# Substitutions in a minibinder against a DUF177 protein

The starting design is a 67-residue minibinder, two helices joined by a glycine-rich loop. Its target is a DUF177 domain-containing protein from Acholeplasmataceae, on which it has no reliably predicted placement. All structures and binding effects here are inferred by computation, not observed in experiments.

Target sequence: MKIETKLLESKTLIDNPIDLNYLINDAADIISLNDVNVKGTIYRKYDEVTFNLTVTLDVVQKCTYTLKPVTYPLTFDTEILFSNDLETYDYVPTDIIDLDEVIFAEILLHKEVNVYHESANPSDFQDPKETHPAFKSLKEKYKD

Starting binder: MSSSEFREIYRGIRRMARRFLRRYVRLVRRNGGGDSGDGSDFEEYQLLKRVIKYLRFLDKVIEEIKQ

Modelled complex:
Amino acid sequence: MKIETKLLESKTLIDNPIDLNYLINDAADIISLNDVNVKGTIYRKYDEVTFNLTVTLDVVQKCTYTLKPVTYPLTFDTEILFSNDLETYDYVPTDIIDLDEVIFAEILLHKEVNVYHESANPSDFQDPKETHPAFKSLKEKYKD
Amino acid sequence: MSSSEFREIYRGIRRMARRFLRRYVRLVRRNGGGDSGDGSDFEEYQLLKRVIKYLRFLDKVIEEIKQ
């Protein structure tokens, strides 16, 4: 999904699916990104563009120890600023913004760092704190 | 260091991580989205995982301070 910044009005609402699976590579933990939806508002003021987005998807990610697939829901809100203000900007303004690359990077930032398949040995969980929040998060989502 | 100064540093680190991740995505896309066999994309992603772990730890500290 490409956005021409000069064609943006001051406020644009978006709510649409995107397919980001073509950005997946063998080096990443991600097997697939399912049902990715981007909803929110795009603000333009002169050459500044602000994205206030809610991203929802199902992530299929390799178990850290077994490499077996683990599927979990992911929802997050994000604010992204394209600006020439060196103190506050996330990205430099461009004539065309490739939203696919921006959202994929946000997913990498918000996804679980480690996930564990139910067949993983419990002793593999005992040390890192990161493993506990990821596993607990999956239980919370499926309990509902 | 004050709570507000800590949050400003955190936002800066998060912003740098965001930029690095988008650069990583763009590099992967330029190389055809596949593993070329040189391993540079893998090494960059492993470094990014360490940065993300640090950011997740800082998130917890920030939430504990807010309580």
């Amino acid at each position: 999904m490409k956005i021409e910044t000069k064609l943006l009005e001051s406020k644009t609402l978006i709510d649409n699916p995107i397919d980001l699976n073509y950005l997946i590579n063998d080096a990443a933990d991600i097997i697939s990104l399912n049902d990715v939806n981007v909803k929110g508002t795009i603000y333009r003021k002169y050459d500044e563009v602000t994205f206030n987005l809610t991203v929802t998807l199902d992530v299929v990610q390799k178990c850290t120890y077994t490499l077996k697939p683990v599927t979990y829901p992911l929802t997050f809100d994000t604010e992204i600023l394209f600006s020439n203000d060196l103190e506050t900007y996330d990205y430099v303004p461009t004539d065309i913004i490739d939203l696919d690359e921006v959202i994929f990077a946000e997913i990498l930032l918000h996804k679980e760092v480690n996930v564990y398949h139910e067949s993983a040995n419990p002793s593999d969980f005992q040390d890192p704190k990161e493993t506990h929040p990821a596993f607990k998060s999956l239980k919370e989502k499926y309990k509902d | 260091m004050s709570s507000s100064e800590f949050r400003e540093i955190y936002r800066g680190i998060r912003r740098m991580a965001r930029r690095f991740l988008r650069r990583y995505v763009r590099l992967v896309r330029r190389n055809g989205g596949g593993d070329s066999g040189d391993g540079s994309d893998f090494e960059e992603y492993q470094l990014l995982k360490r940065v993300i772990k640090y950011l997740r730890f800082l998130d917890k500290v920030i939430e504990e301070i807010k309580q």

Residues belong to the binder unless identified as the target's. Each round is compared with the current lead, initially the starting design.

## Round 1: R26K and R29E

R26K with R29E is predicted to make binding weaker. On helix 1, one substitution keeps a positive charge and the other reverses one. Neither design docks convincingly, so contacts cannot explain the loss.

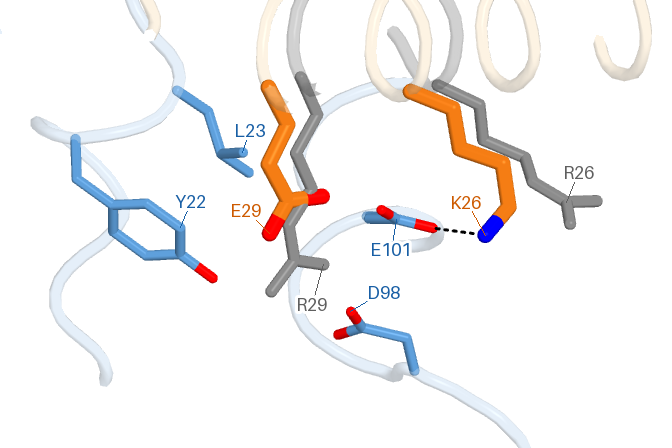
R29E and R26K near target Leu23, Asp98 and Glu101, with old side chains gray, new ones orange and target residues blue. Dashes in these pictures mark polar contacts in a single prediction; the text follows the consensus of the predictions, so the two can differ.

## Round 2: V25I

V25I is expected to leave the complex about unchanged. Isoleucine adds one carbon to a branched hydrophobic side chain on helix 1, and the placement stays uncertain.

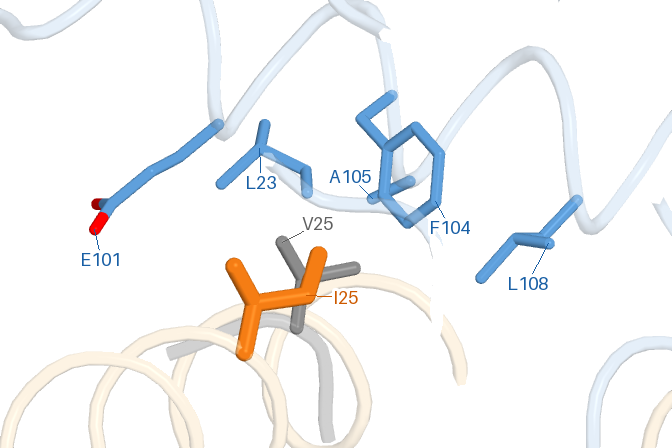
V25I with target Glu101, Phe104 and Ala105.

## Round 3: R15I and R18D

The R15I/R18D variant is predicted to lose affinity. Helix 1 trades two positive side chains for a hydrophobic one and an acid, with no dependable contacts to interpret.

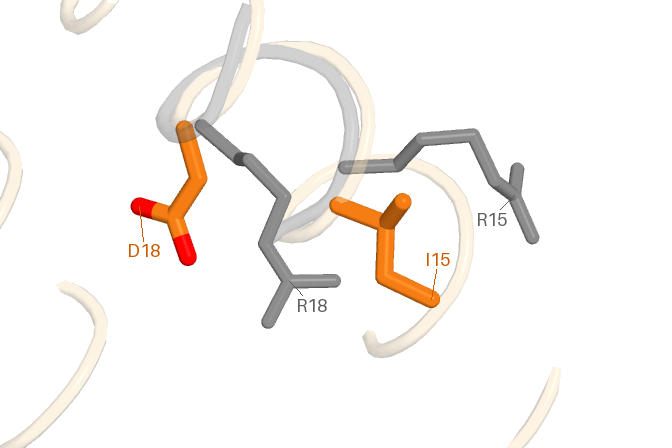
R18D and R15I, with the old binder laid onto the new pose and no target residue close enough to draw.

## Round 4: F57E

F57E makes little difference to predicted binding. The new glutamate on helix 2 lies near target Glu130, where like charges could repel. The starting design remains the current lead.

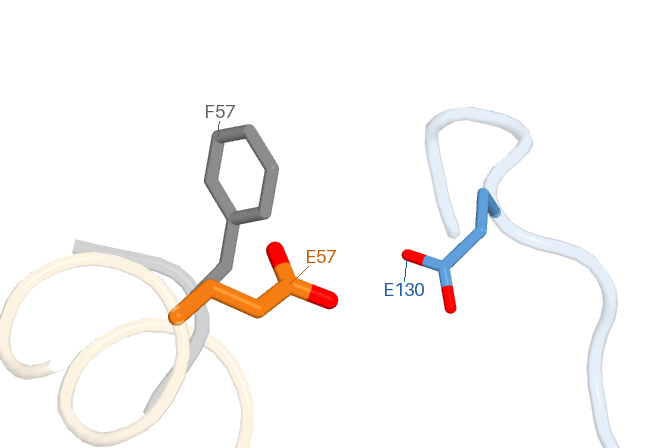
F57E with target Glu130.

## Round 5: R18A and Y24F

R18A and Y24F together are expected to weaken the complex. Helix 1 loses a charged group and a hydroxyl, and docking remains unresolved. Both variants lacking Arg18 have fared worse, though neither isolates its role.

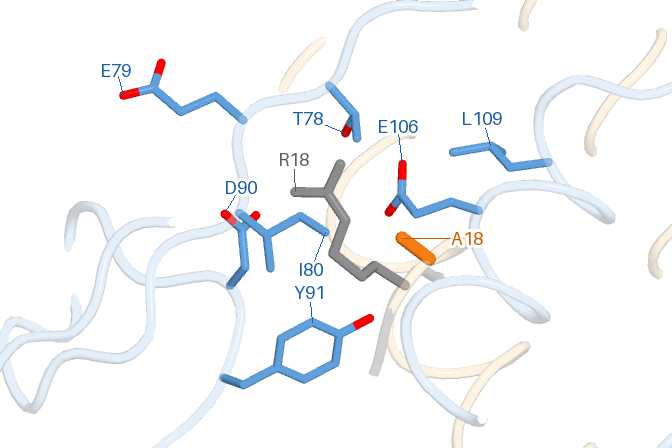
R18A with target Thr78, Asp90, Tyr91 and Glu106.

## Round 6: R19N and Y45A

The R19N/Y45A variant loses computed affinity. Each helix gives up a large side chain capable of hydrogen bonding, but without a settled pose the cause is unclear.

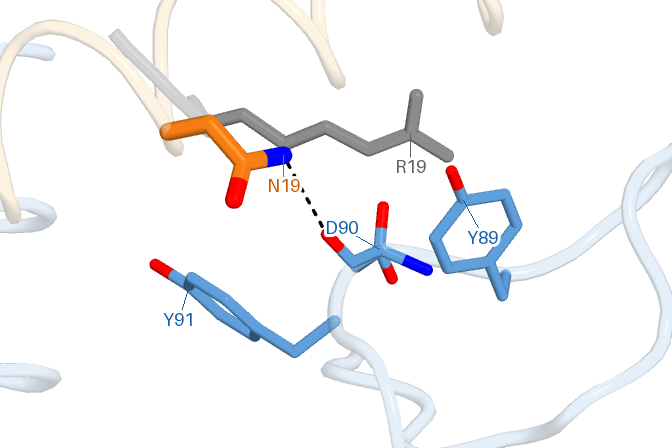
R19N with target Tyr89, Asp90 and Tyr91.

## Round 7: R22L and F57E

R22L with F57E makes predicted binding stronger, and the binder now has a defined placement. Leu22 on helix 1 nestles against target Tyr91, Glu101, Val102 and Ala105, while Glu57 makes no lasting contact.

Since F57E alone changed little, R22L is the likely cause. Leucine plausibly suits this largely nonpolar patch better than arginine, whose charge is costly to bury. Both substitutions enter the current lead.

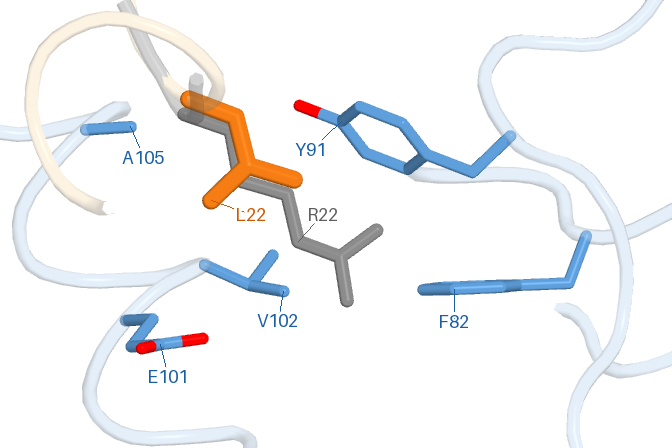
R22L with target Phe82, Tyr91, Glu101, Val102 and Ala105.

## Round 8: I9L and V51L

I9L and V51L are expected to strengthen the complex, and both are carried forward. Neither position touches the target consistently, before or after, and Arg15 loses a hydrogen bond to the backbone of target Tyr89. The contacts therefore do not explain the gain. Leucine favors helices more than isoleucine or valine does, so it may steady the fold.

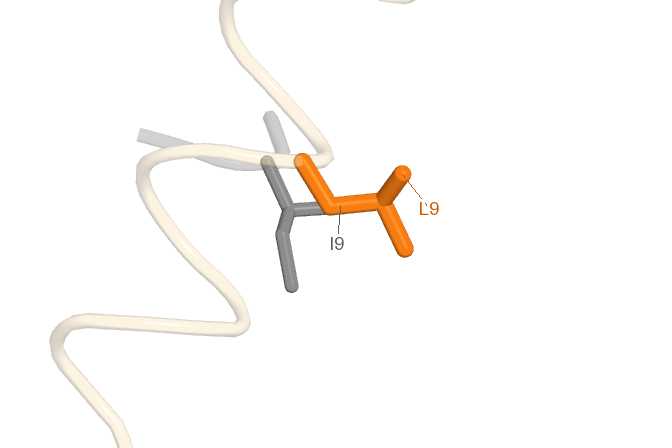
I9L, with no target residue close enough to draw.

## Round 9: Y24L, V28I, Y45A and K53V

The variant with Y24L, V28I, Y45A and K53V is predicted to lose much affinity. Replacing Tyr24 removes a hydrogen bond to target Asn25 and packing against target Leu108. Replacing Tyr45 on helix 2 removes packing against target Ala27 and Ala28 and a hydrogen bond to target Lys111.

Ile28 still meets target Asn25, and Val53 rests against target Val113, which the lysine only grazed. The missing tyrosines are thus the likelier causes.

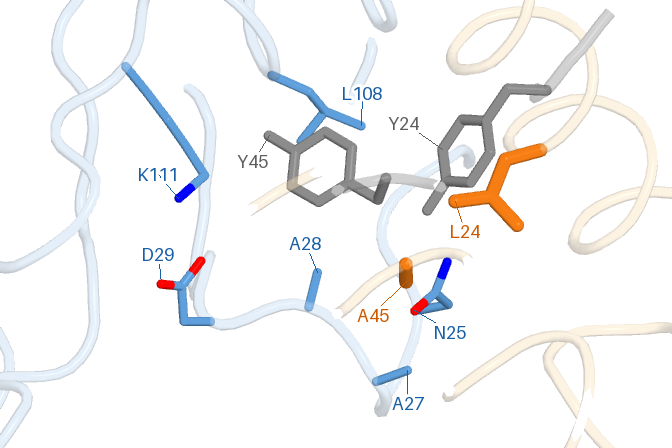
Y45A and Y24L with target Asn25, Ala27, Ala28, Leu108 and Lys111.

## Round 10: R14E and R19D

R14E with R19D makes modelled binding much weaker, and reliable docking disappears. In the current lead, Arg14 only brushes target Leu109 and His110, whereas Arg19 hydrogen-bonds to the target backbone at Leu86, Tyr89 and Asp90. Aspartate cannot donate those bonds, and both new acids may be repelled by this acidic region.

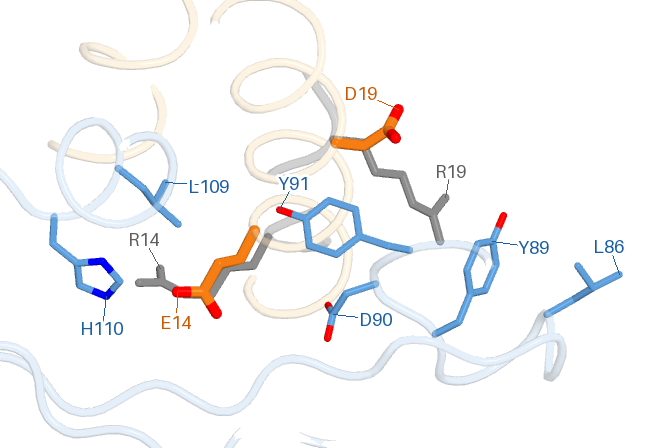
R19D and R14E with target Leu86, Tyr89, Asp90, Leu109 and His110.

## Round 11: M16E and F42D

M16E and F42D are expected to leave the complex about as stable, and neither is kept. Position 16 has no persistent contact either way, and position 42 loses only a glancing touch on target Ala27. Changes elsewhere may cancel: for example, Tyr45 gains a hydrogen bond to target Asp29 as Tyr24 loses its bond to target Asn25.

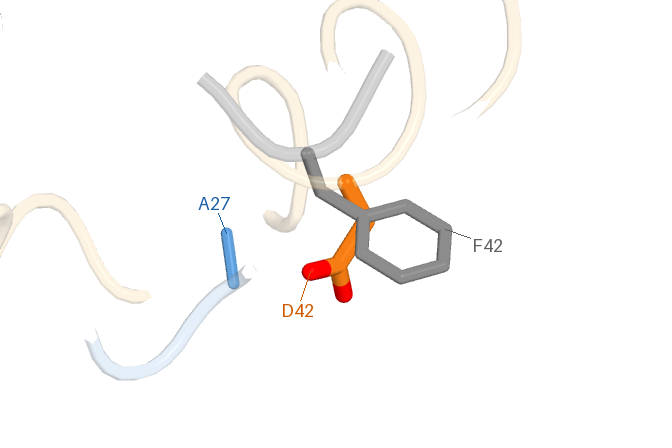
F42D with target Ala27, the old binder laid onto the new pose.

## Round 12: R15Q

The R15Q variant is predicted to lose affinity. Arg15 hydrogen-bonds to the backbone of target Glu87 and lies along target Thr88, Tyr89 and Asp90. Glutamine bonds to the target backbone at Thr88 and Tyr89 instead, but loses the packing. Arginine's length and charge probably fit this acidic loop better.

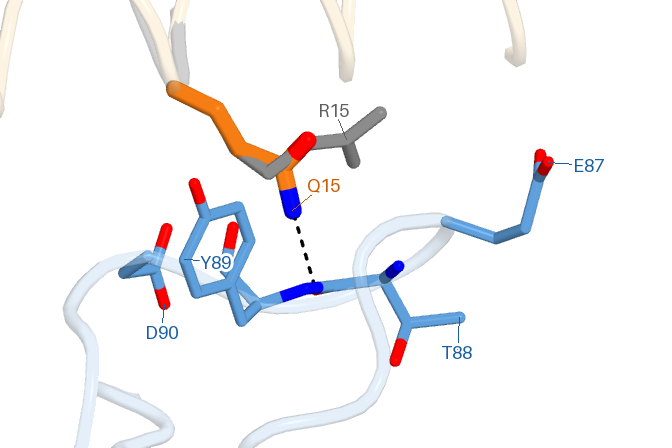
R15Q with target Glu87, Thr88, Tyr89 and Asp90.

## Round 13: R18N, L21M, V28P and Y45R

Together, R18N, L21M, V28P and Y45R make predicted binding far weaker, leaving no trustworthy pose. In the current lead, Arg18 forms salt bridges with target Asp90 and Glu106, which neutral asparagine cannot reproduce. Leu21 sits against target Leu108 and Leu109, Val28 meets target Asn25, and Tyr45 bonds to target Lys111. Any of these changes could matter, and proline may also distort helix 1.

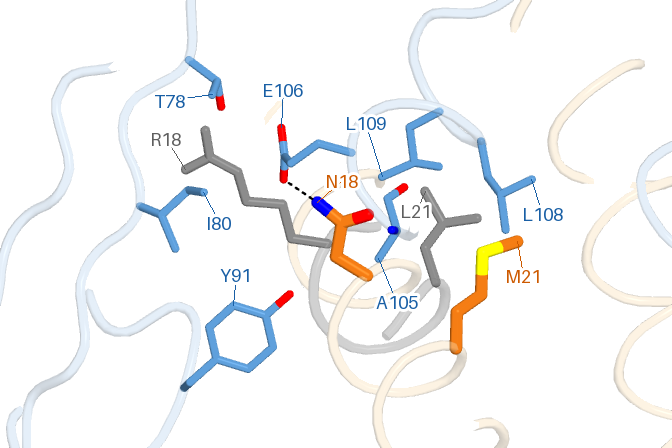
R18N and L21M with target Thr78, Glu106, Leu108 and Leu109.

## Round 14: A17I

A17I is expected to strengthen the complex greatly, and it joins the current lead. Like alanine, isoleucine only skims target Leu109, so direct contact does not explain the gain. Elsewhere, Tyr45 leaves target Ala27, settles against target Asp29 and Leu108, and hydrogen-bonds to that aspartate. The larger side chain may adjust how the binder's helices fit together.

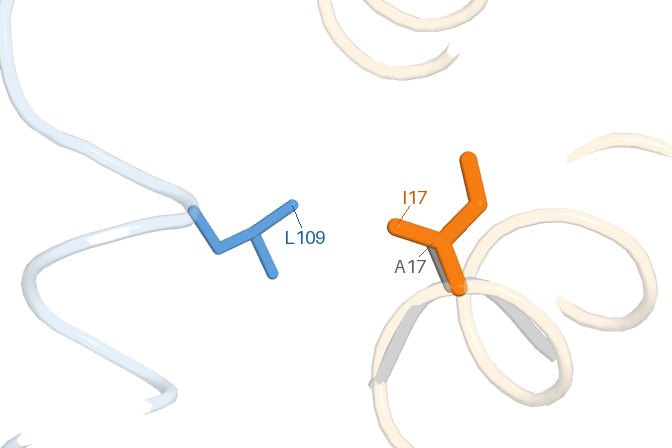
A17I with target Leu109.

## Round 15: R15Y, K49F, K53Y and R56E

The variant with R15Y, K49F, K53Y and R56E suffers a large drop in computed affinity and no longer docks reliably. It gives up Arg15 at the acidic loop, the Lys49 salt bridge to target Asp29, and Lys53 against target Val113. It also replaces Arg56, which hydrogen-bonds to the target backbone at Leu109, His110 and Lys111. Losing so much positive charge may hurt, but no single substitution can be blamed.

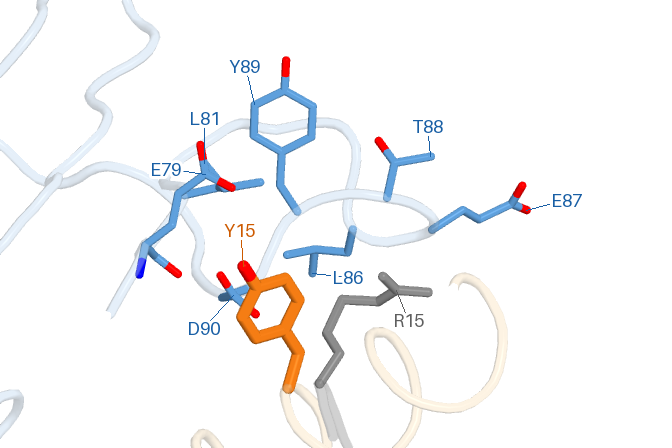
R15Y with target Glu87, Thr88, Tyr89 and Asp90, the variant laid onto the earlier design's pose.

## Round 16: F6Y, R14K, Y24F and K49V

F6Y, R14K, Y24F and K49V together make predicted binding stronger, and all are kept. Position 6 stays off the interface, and Lys14 preserves packing against target Leu109. Phe24 loses the hydrogen bond to target Asn25 and only grazes target Leu108. Val49 keeps contact with target Val113 but forfeits the salt bridge to target Asp29.

Meanwhile, Arg18 gains packing against target Asp90 and Tyr91, and Tyr45 loses some of its own. These mixed changes do not clearly explain the improvement.

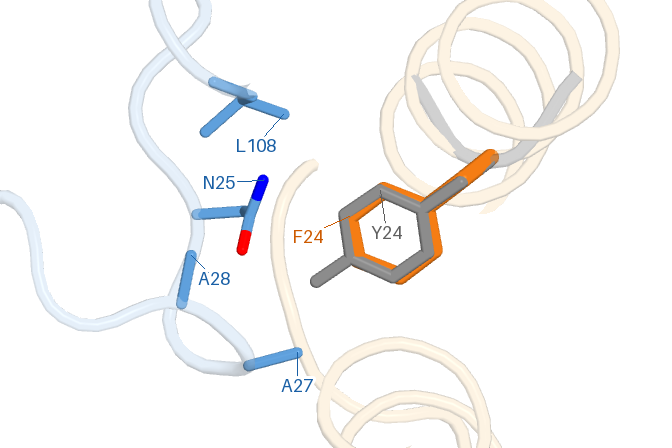
Y24F with target Asn25, Ala27, Ala28 and Leu108.

## Round 17: R15Q and M16E

R15Q and M16E are expected to weaken the complex sharply. Gln15 again bonds to the target loop's backbone without arginine's packing, and Tyr45 loses its hydrogen bond to target Lys111. Position 16 still makes no lasting contact. The drop exceeds that for R15Q alone, which could reflect Glu16 or the changed background.

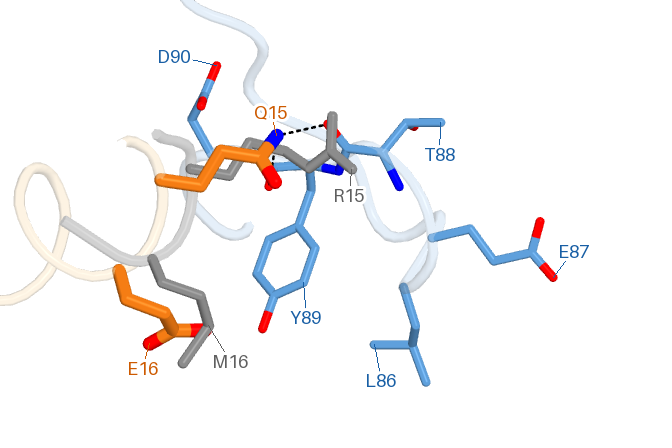
R15Q and M16E with target Glu87, Thr88, Tyr89 and Asp90.

## The final design

The best design comes from round 16 and carries F6Y, I9L, R14K, A17I, R22L, Y24F, K49V, V51L and F57E. It is predicted to bind far better than the start, with a confidently modelled interface.

Final binder: MSSSEYRELYRGIKRMIRRFLLRFVRLVRRNGGGDSGDGSDFEEYQLLVRLIKYLRELDKVIEEIKQ

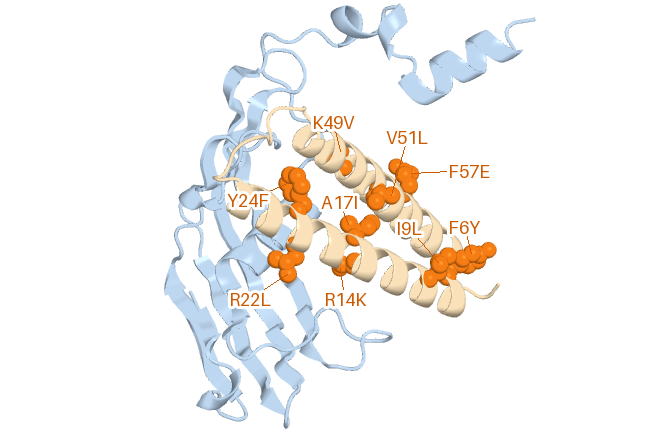
The final complex, with the target pale blue, the binder pale orange and side chains that differ from the start as orange spheres.

## What this target wants

The predictions favor a hydrophobic stripe on helix 1, flanked by arginines. Leu21, Leu22 and Val25 cover the target helix from Glu101 to Leu109, with the clearest evidence for leucine at position 22. At one end, Arg15, Arg18 and Arg19 engage the target's acidic loop around Asp90. At the other, Arg26 and Arg29 pair with target Glu101, and Arg29 also with target Asp98.

On helix 2, Tyr45 hydrogen-bonds to target Asp29 and Lys111, and Arg56 to the target backbone. Val49 and Lys53 lie against target Val113, and Ile52 against target Leu109. Residues with little direct contact count too: the predictions favor isoleucine at 17 and the leucine pair at 9 and 51.

They disfavor shortening Arg15 to glutamine, as well as combinations that put acids in place of the interface arginines or remove Tyr45. The Tyr24 hydroxyl and the Lys49 salt bridge appear dispensable, at least in the combination tested.